# Reshaping a nanobody against a Mor transcription activator domain

The surface this nanobody covers is mostly helix: an acidic stretch near the target's N-terminus and a largely hydrophobic stretch further along, bordered by a short strand and loops. The target is a Mor transcription activator domain-containing protein from Gammaproteobacteria.

Target sequence: MTLVEEIAQEAGLEVMMLVCQIWGGQTLYIPDNPKPDHPIAQDIGYENLLHLVALYGGQTIHPPSLERPHLAQRAKARFLKQTGLSERRIAWVLGVSVNRIKYMLNGNKANAQWHERQEMEQELGA

Starting nanobody: DVQLQESGGGLVQAGGSLRLSCAASGSLSGIRAAGWWRQAPGKEREFVARIKGRKEIRLADSVKGRFTISIDSAENTLALQMNRLKPEDTAVYYCFAAKGGLYWGQGTQVTVSS

The two are predicted to dock like this:
Amino acid sequence: MTLVEEIAQEAGLEVMMLVCQIWGGQTLYIPDNPKPDHPIAQDIGYENLLHLVALYGGQTIHPPSLERPHLAQRAKARFLKQTGLSERRIAWVLGVSVNRIKYMLNGNKANAQWHERQEMEQELGA
Amino acid sequence: DVQLQESGGGLVQAGGSLRLSCAASGSLSGIRAAGWWRQAPGKEREFVARIKGRKEIRLADSVKGRFTISIDSAENTLALQMNRLKPEDTAVYYCFAAKGGLYWGQGTQVTVSS
């Protein structure tokens, strides 16, 4: 089972995409006992980091680069919205327009969600 | 869904041994990882041991050579064998399992007296 398949199955497709967007093509050390203010937790959330700790605590992982990096940006926008940031603040953090953030966050129709998941699953391989 | 329940905690003298068990209500077949964390009074939770897949075991440096982790798939249990216990091992021990989500037990107290 590949690294991306393990992360996707444990923490979900959006967390897998986010990890690969931020650290793709790099080495990433996963600590055994991170505090909530750990830099990784600031990037993906402490609860999501705990999923990585469960699999890879005390080890270094090598996330691959994504073929579809726009999907990871949506995952990061959704994460930031869950932390309570305004759409304007999220746009500033991600370096994109507020209208782009509104599209990323509010373009969820059932068909769109199904197609997005199919694209994310293509990042797992085959 | 996996529900986890620890057992086997208790009071033991330094140098003694104790075996913790973690019973799972769902199948442990196909888990990604399982293991133990512990938390001593007034301290942050710390990693103790993890087993990933069939053969990838990691132990914290503080317990290497003293603790052994295993899974018994037939009995649907995770075990932690703790030998040569020290007062520093006194903590609440939590089992965990990763199987499409992260599941935790309620914890079992281990107290090591000098």

Residues are numbered sequentially along each chain, without an antibody numbering scheme. Every structure and every gain or loss in binding here is a computed prediction, with no measurement to confirm it. Each variant is built on, and compared with, the working design, meaning the best one so far.

1. The first variant is R32Y/R50K/G100R/L102V. The binder's Arg32 touches target Met1 and hydrogen-bonds to Gln9, while its Arg50 lies against target Leu55 and Tyr56 and bonds to Gln59 and the Gly57 backbone. Binder Gly100 grazes target Gln9 and Glu10, and binder Leu102 meets target Leu50. With these swaps, predicted binding weakens. No reliable placement emerges, and the blame cannot be assigned to any one swap.

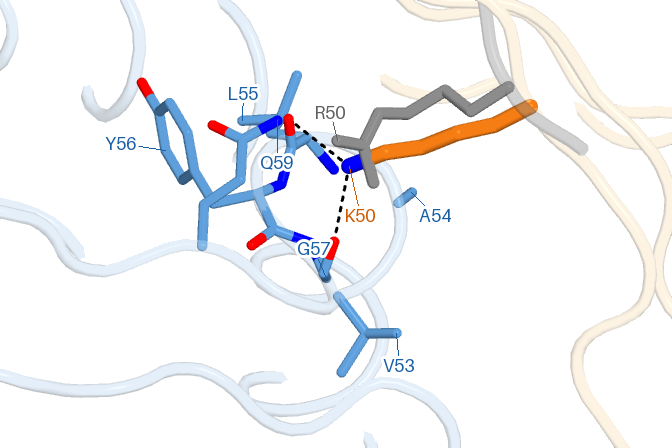
R50K near target Leu55, Tyr56, Gly57 and Gln59, with the old side chain gray, the new one orange and target residues blue. These views use one predicted model apiece and draw its polar contacts as dashes; the text goes by what most predictions agree on, which may be fewer bonds.

2. F96Y adds a hydroxyl to a CDR3 ring that rests on target Ala54. What it produces, in the model, is much tighter binding. Tyr96 keeps that packing and hydrogen-bonds to the Ala54 backbone, probably anchoring the ring. Binder Lys52 gains a bond to the target's Leu55 backbone, while Arg32, Glu56 and Leu102 lose their respective links to target Gln9, Gln59 and Leu50. F96Y joins the working design.

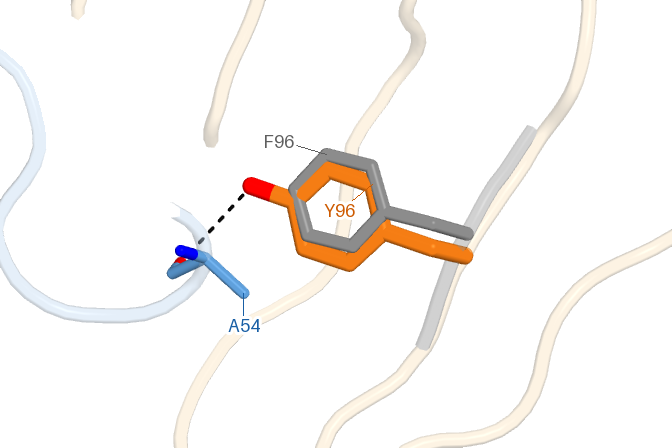
F96Y beside target Ala54.

3. R58Y replaces a CDR2 arginine that forms a salt bridge with target Asp32. In this variant, predicted recognition of the target is far poorer. The model cannot settle on a complex, plausibly because neutral tyrosine cannot supply the charge pairing.

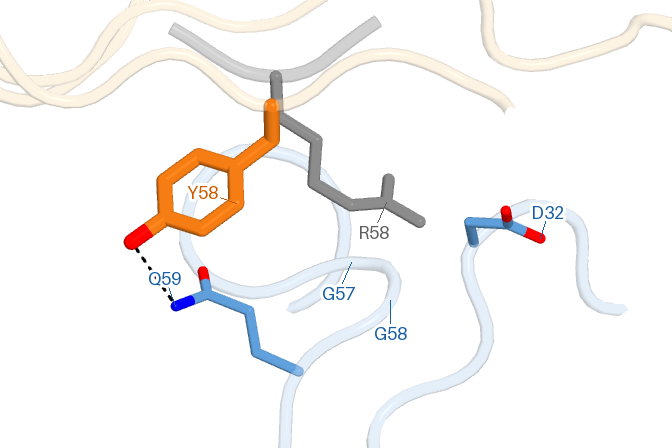
R58Y with target Asp32, Gly57, Gly58 and Gln59.

4. A33V/E56P/R58L/G100I alters all three CDRs. Binder Ala33 touches target Leu55, Glu56 has no stable partner, Arg58 pairs with target Asp32, and the Gly100 backbone bonds to target Glu10. With this set, computed binding weakens sharply, leaving no trustworthy arrangement. Losing the salt bridge is one candidate cause among several.

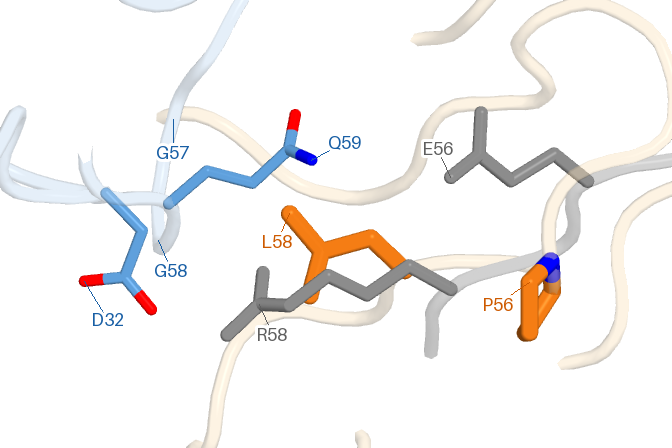
R58L and E56P near target Asp32, Gly57, Gly58 and Gln59.

5. Y96I puts a branched aliphatic side chain where the binder's tyrosine packs against and bonds to target Ala54. What it produces is much weaker predicted binding, with no dependable fit. Isoleucine has neither the ring's reach nor its hydroxyl, and both may matter.

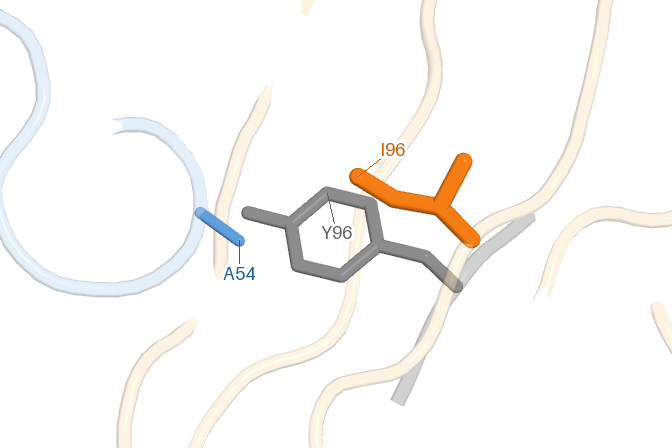
Y96I beside target Ala54.

6. A34L enlarges a CDR1 residue with no lasting target contact. In this variant, modelled recognition is better. Leu34 makes no steady contact either, but binder Leu102 regains target Leu50, and Lys52 trades its bond to target Leu55 for packing. Any benefit is presumably indirect, perhaps through support for neighboring loops. A34L is carried forward.

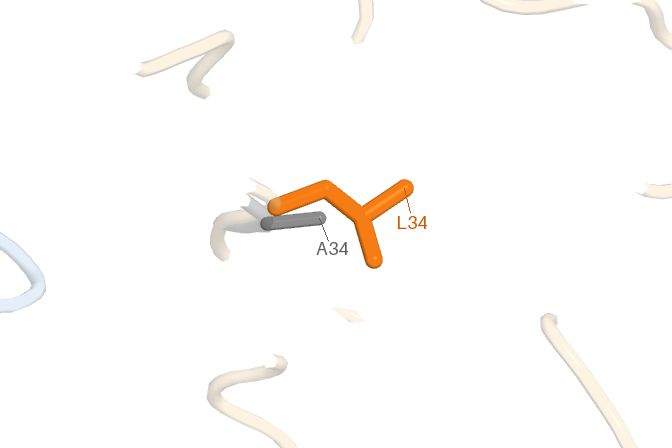
A34L, with no target residue close enough to draw.

7. Next comes I31F/G53N/A98V/K99H. Binder Ile31 and Gly53 have no stable contacts, Ala98 brushes target Glu10 and Leu55, and the Lys99 backbone bonds to Glu10. With these swaps, predicted binding improves. Val98 nestles against target Glu10, Ala54 and Leu55, while Asn53 only skims Glu6, His99 skims Glu10, and Phe31 has no steady partner. Binder Arg32 gains a salt bridge to Glu10 and packing against Glu6 and Leu55, though Lys52 leaves Leu55 and Gly101 loses a backbone bond to Glu10. Fuller packing and charge pairing could explain the gain, but no swap is isolated. All four enter the working design.

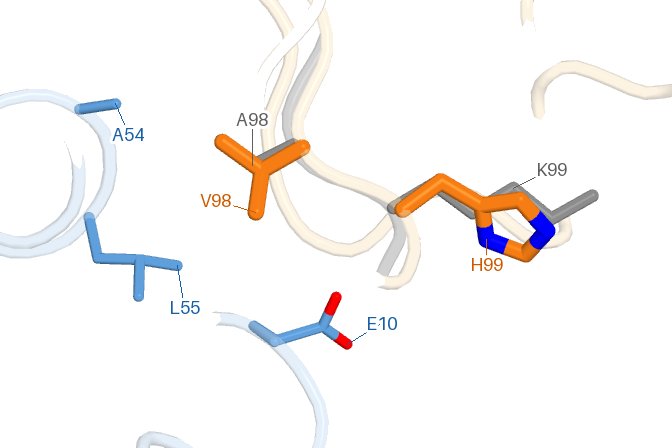
A98V and K99H with target Glu10, Ala54 and Leu55.

8. V98F enlarges the binder side chain lying against target Glu10, Ala54 and Leu55. What it produces is far weaker computed binding. No convincing complex forms, suggesting that a space that accommodates alanine or valine is too cramped for a ring.

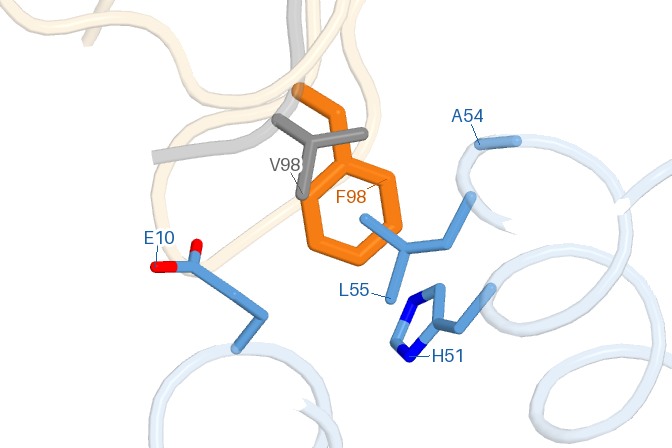
V98F among target Glu10, His51, Ala54 and Leu55.

9. R32E reverses the charge of a CDR1 residue that forms salt bridges with target Glu6 and Glu10 and also touches Met1 and Leu55. In this variant, predicted recognition is far poorer. Glu32 still touches Glu10, but sits close to both target carboxylates, so attraction likely becomes repulsion.

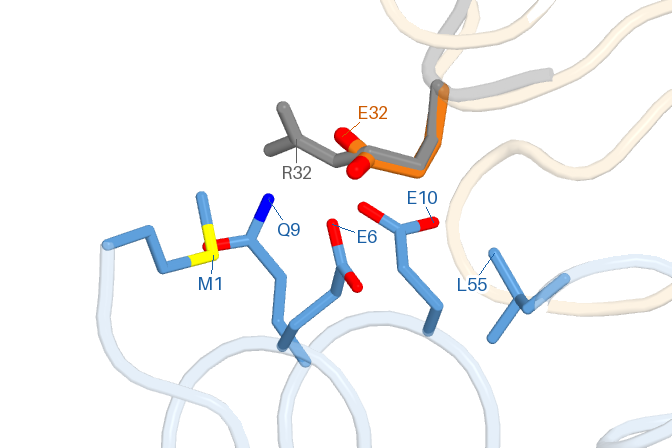
R32E with target Met1, Glu6, Gln9, Glu10 and Leu55.

10. R32E/R50I/Y96I/G101P changes the arginine paired with target Glu6 and Glu10, along with binder residues that bond to the target's backbone: Arg50 to Gly57, Tyr96 to Ala54 and, in this comparison, Gly101 to Glu10. With the combination, modelled binding weakens. Those polar links vanish. Glu32 touches target Glu10, Ile50 rests on Ala54, Ile96 grazes Ala54, and Pro101 grazes His51. Binder Trp37 picks up target Val53 and Ala54, and Glu44 reaches Pro36, while Val98 and Leu102 leave Ala54 and Gly100 releases Glu10. This rearrangement may be why the drop is milder than for R32E alone.

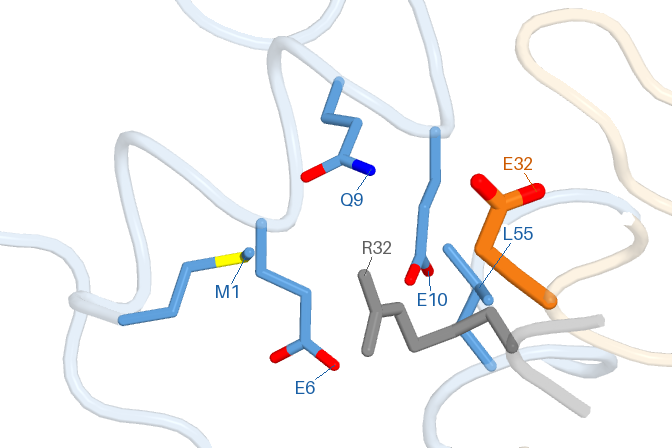
R32E, as part of the combined variant, near target Met1, Glu6, Glu10 and Leu55.

11. R58W replaces the arginine that pairs with target Asp32 and, in the current working design, also bonds to the Gly57 backbone and touches Gly58. What it produces is weaker predicted binding. Trp58 hydrogen-bonds to Asp32 and Gly57 and covers Gly58 and Gln59, while binder Trp37 and Arg50 add contacts with target Val53 and Leu55, respectively. Even so, a neutral hydrogen bond seems a poor substitute for the salt bridge.

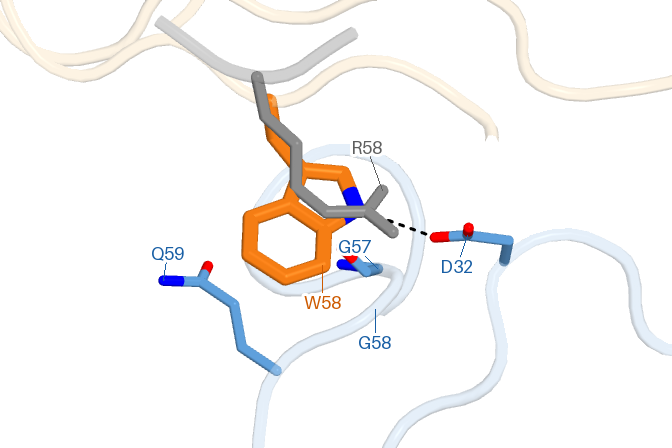
R58W with target Asp32, Gly57, Gly58 and Gln59.

12. G100K adds a long, positive side chain to a CDR3 residue whose backbone bonds to target Glu10. In this variant, computed recognition is essentially intact. Lys100 keeps that bond and gains no salt bridge, so its side chain apparently contributes little. The working design keeps glycine.

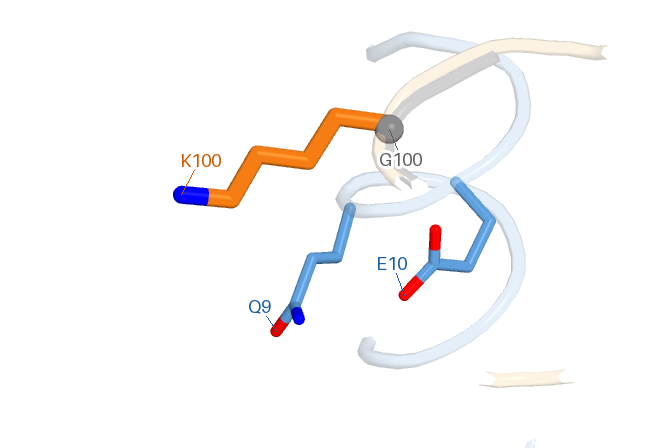
G100K near target Gln9 and Glu10.

13. R58A trims away the binder side chain that reaches target Asp32, Gly57 and Gly58. With alanine there, predicted binding weakens. Ala58 holds no steady contact, and new packing by binder Trp37 on target Leu50 and binder Arg50 on target Leu55 does not compensate. Small and large neutral replacements both fall short, which points to the arginine's charge.

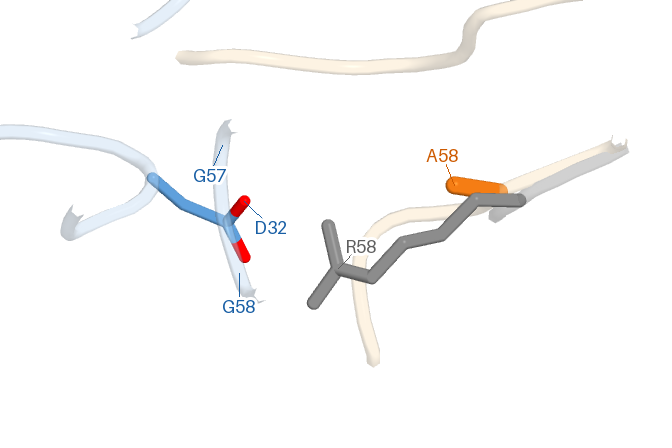
R58A near target Asp32, Gly57 and Gly58.

14. R50G/R58G/V98F/G100L removes the arginines that bond to target Gly57, including the partner of Asp32. It also enlarges binder Val98, which lies against target Glu10, Ala54 and Leu55, and Gly100, whose backbone bonds to Glu10. What this produces is much weaker modelled binding, with no credible placement. V98F is damaging alone, but the share of each swap here is unknown.

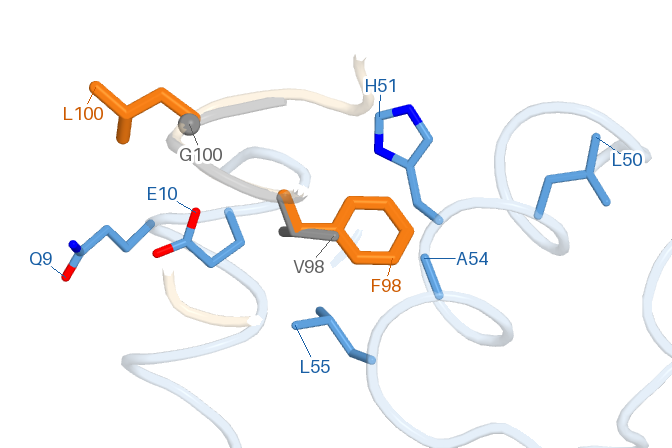
V98F and G100L, laid onto the earlier design's pose, near target Gln9, Glu10, Leu50, His51, Ala54 and Leu55.

15. R50L puts a hydrocarbon side chain where the binder's arginine hydrogen-bonds to the target's Gly57 backbone. In this variant, predicted recognition is far poorer, and the complex is no longer reliably placed. Leucine cannot donate that bond. The earlier combination containing lysine also lost ground, so arginine's reach and shape may matter, although other swaps cloud that comparison.

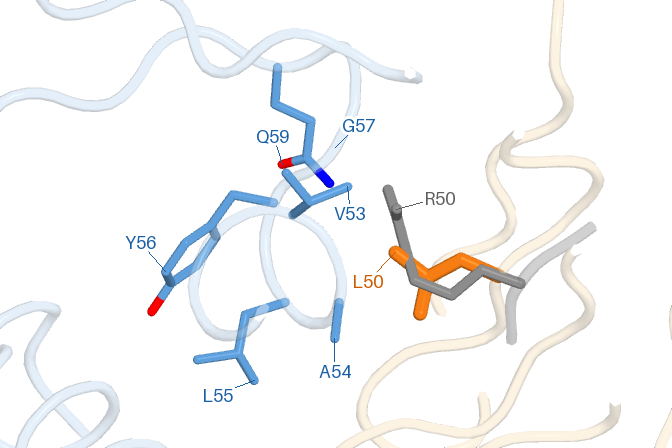
R50L near target Val53, Ala54, Leu55, Tyr56, Gly57 and Gln59.

16. L102H brings a polar ring to a CDR3 position packed against target Leu50, His51 and Ala54. With histidine there, computed binding weakens greatly. His102 keeps His51 and bonds to the target's Glu10 backbone, but leaves Leu50 and Ala54. Binder Arg32, Val98 and Gly101 also lose their respective links to target Leu55, Ala54 and Glu10. The new bond probably cannot repay the lost hydrophobic fit.

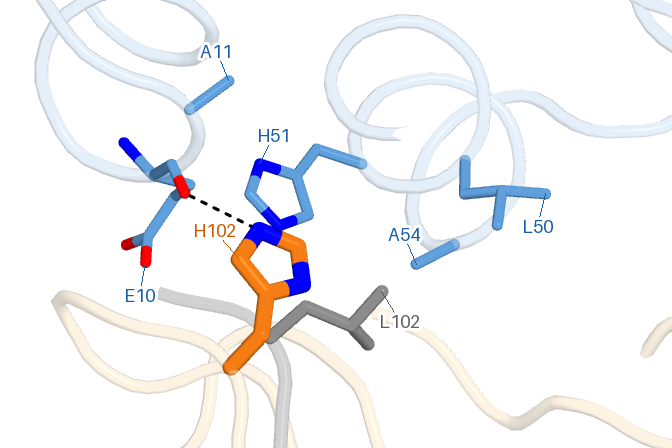
L102H with target Glu10, Ala11, Leu50, His51 and Ala54.

The best design overall is variant 7, carrying I31F/A34L/G53N/F96Y/A98V/K99H. It is predicted to bind far better than the starting nanobody, with a confidently modelled interface.

Final nanobody: DVQLQESGGGLVQAGGSLRLSCAASGSLSGFRALGWWRQAPGKEREFVARIKNRKEIRLADSVKGRFTISIDSAENTLALQMNRLKPEDTAVYYCYAVHGGLYWGQGTQVTVSS

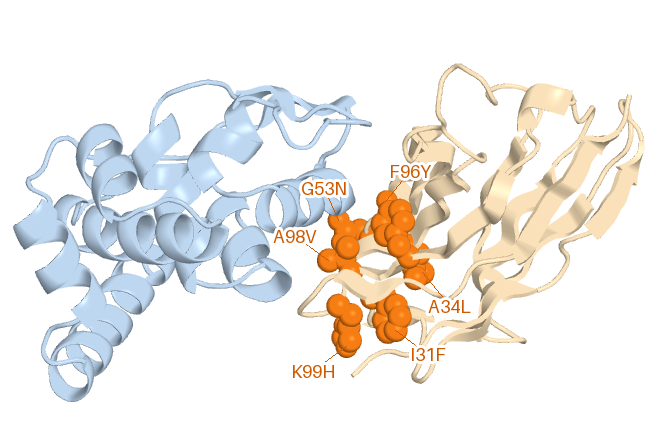
The final complex, with the target pale blue, the binder pale orange and side chains that differ from the start as orange spheres.

For this target, the predictions favor positive charge facing its acidic residues. Binder Arg32 pairs with target Glu6 and Glu10, and binder Arg58 with target Asp32. Arginine is also preferred at binder position 50, where it bonds to the target's Gly57 backbone. Binder Lys52 pairs with target Glu6, and framework Phe47 contacts target Asp32 and Asn33, though neither binder position is tested by a swap.

Against the target helix running from Leu50 to Leu55, the predictions favor closely fitted CDR3 side chains: tyrosine at 96 to pack and hydrogen-bond, a small hydrophobic residue such as valine at 98, and leucine at 102. The binder's backbone at 100 and 101 holds target Glu10, with lysine tolerated at 100, and leucine at binder position 34 appears to help indirectly. They disfavor an acid at binder position 32, neutral replacements at 50 or 58, isoleucine at 96, a bulky ring at 98 and histidine at 102.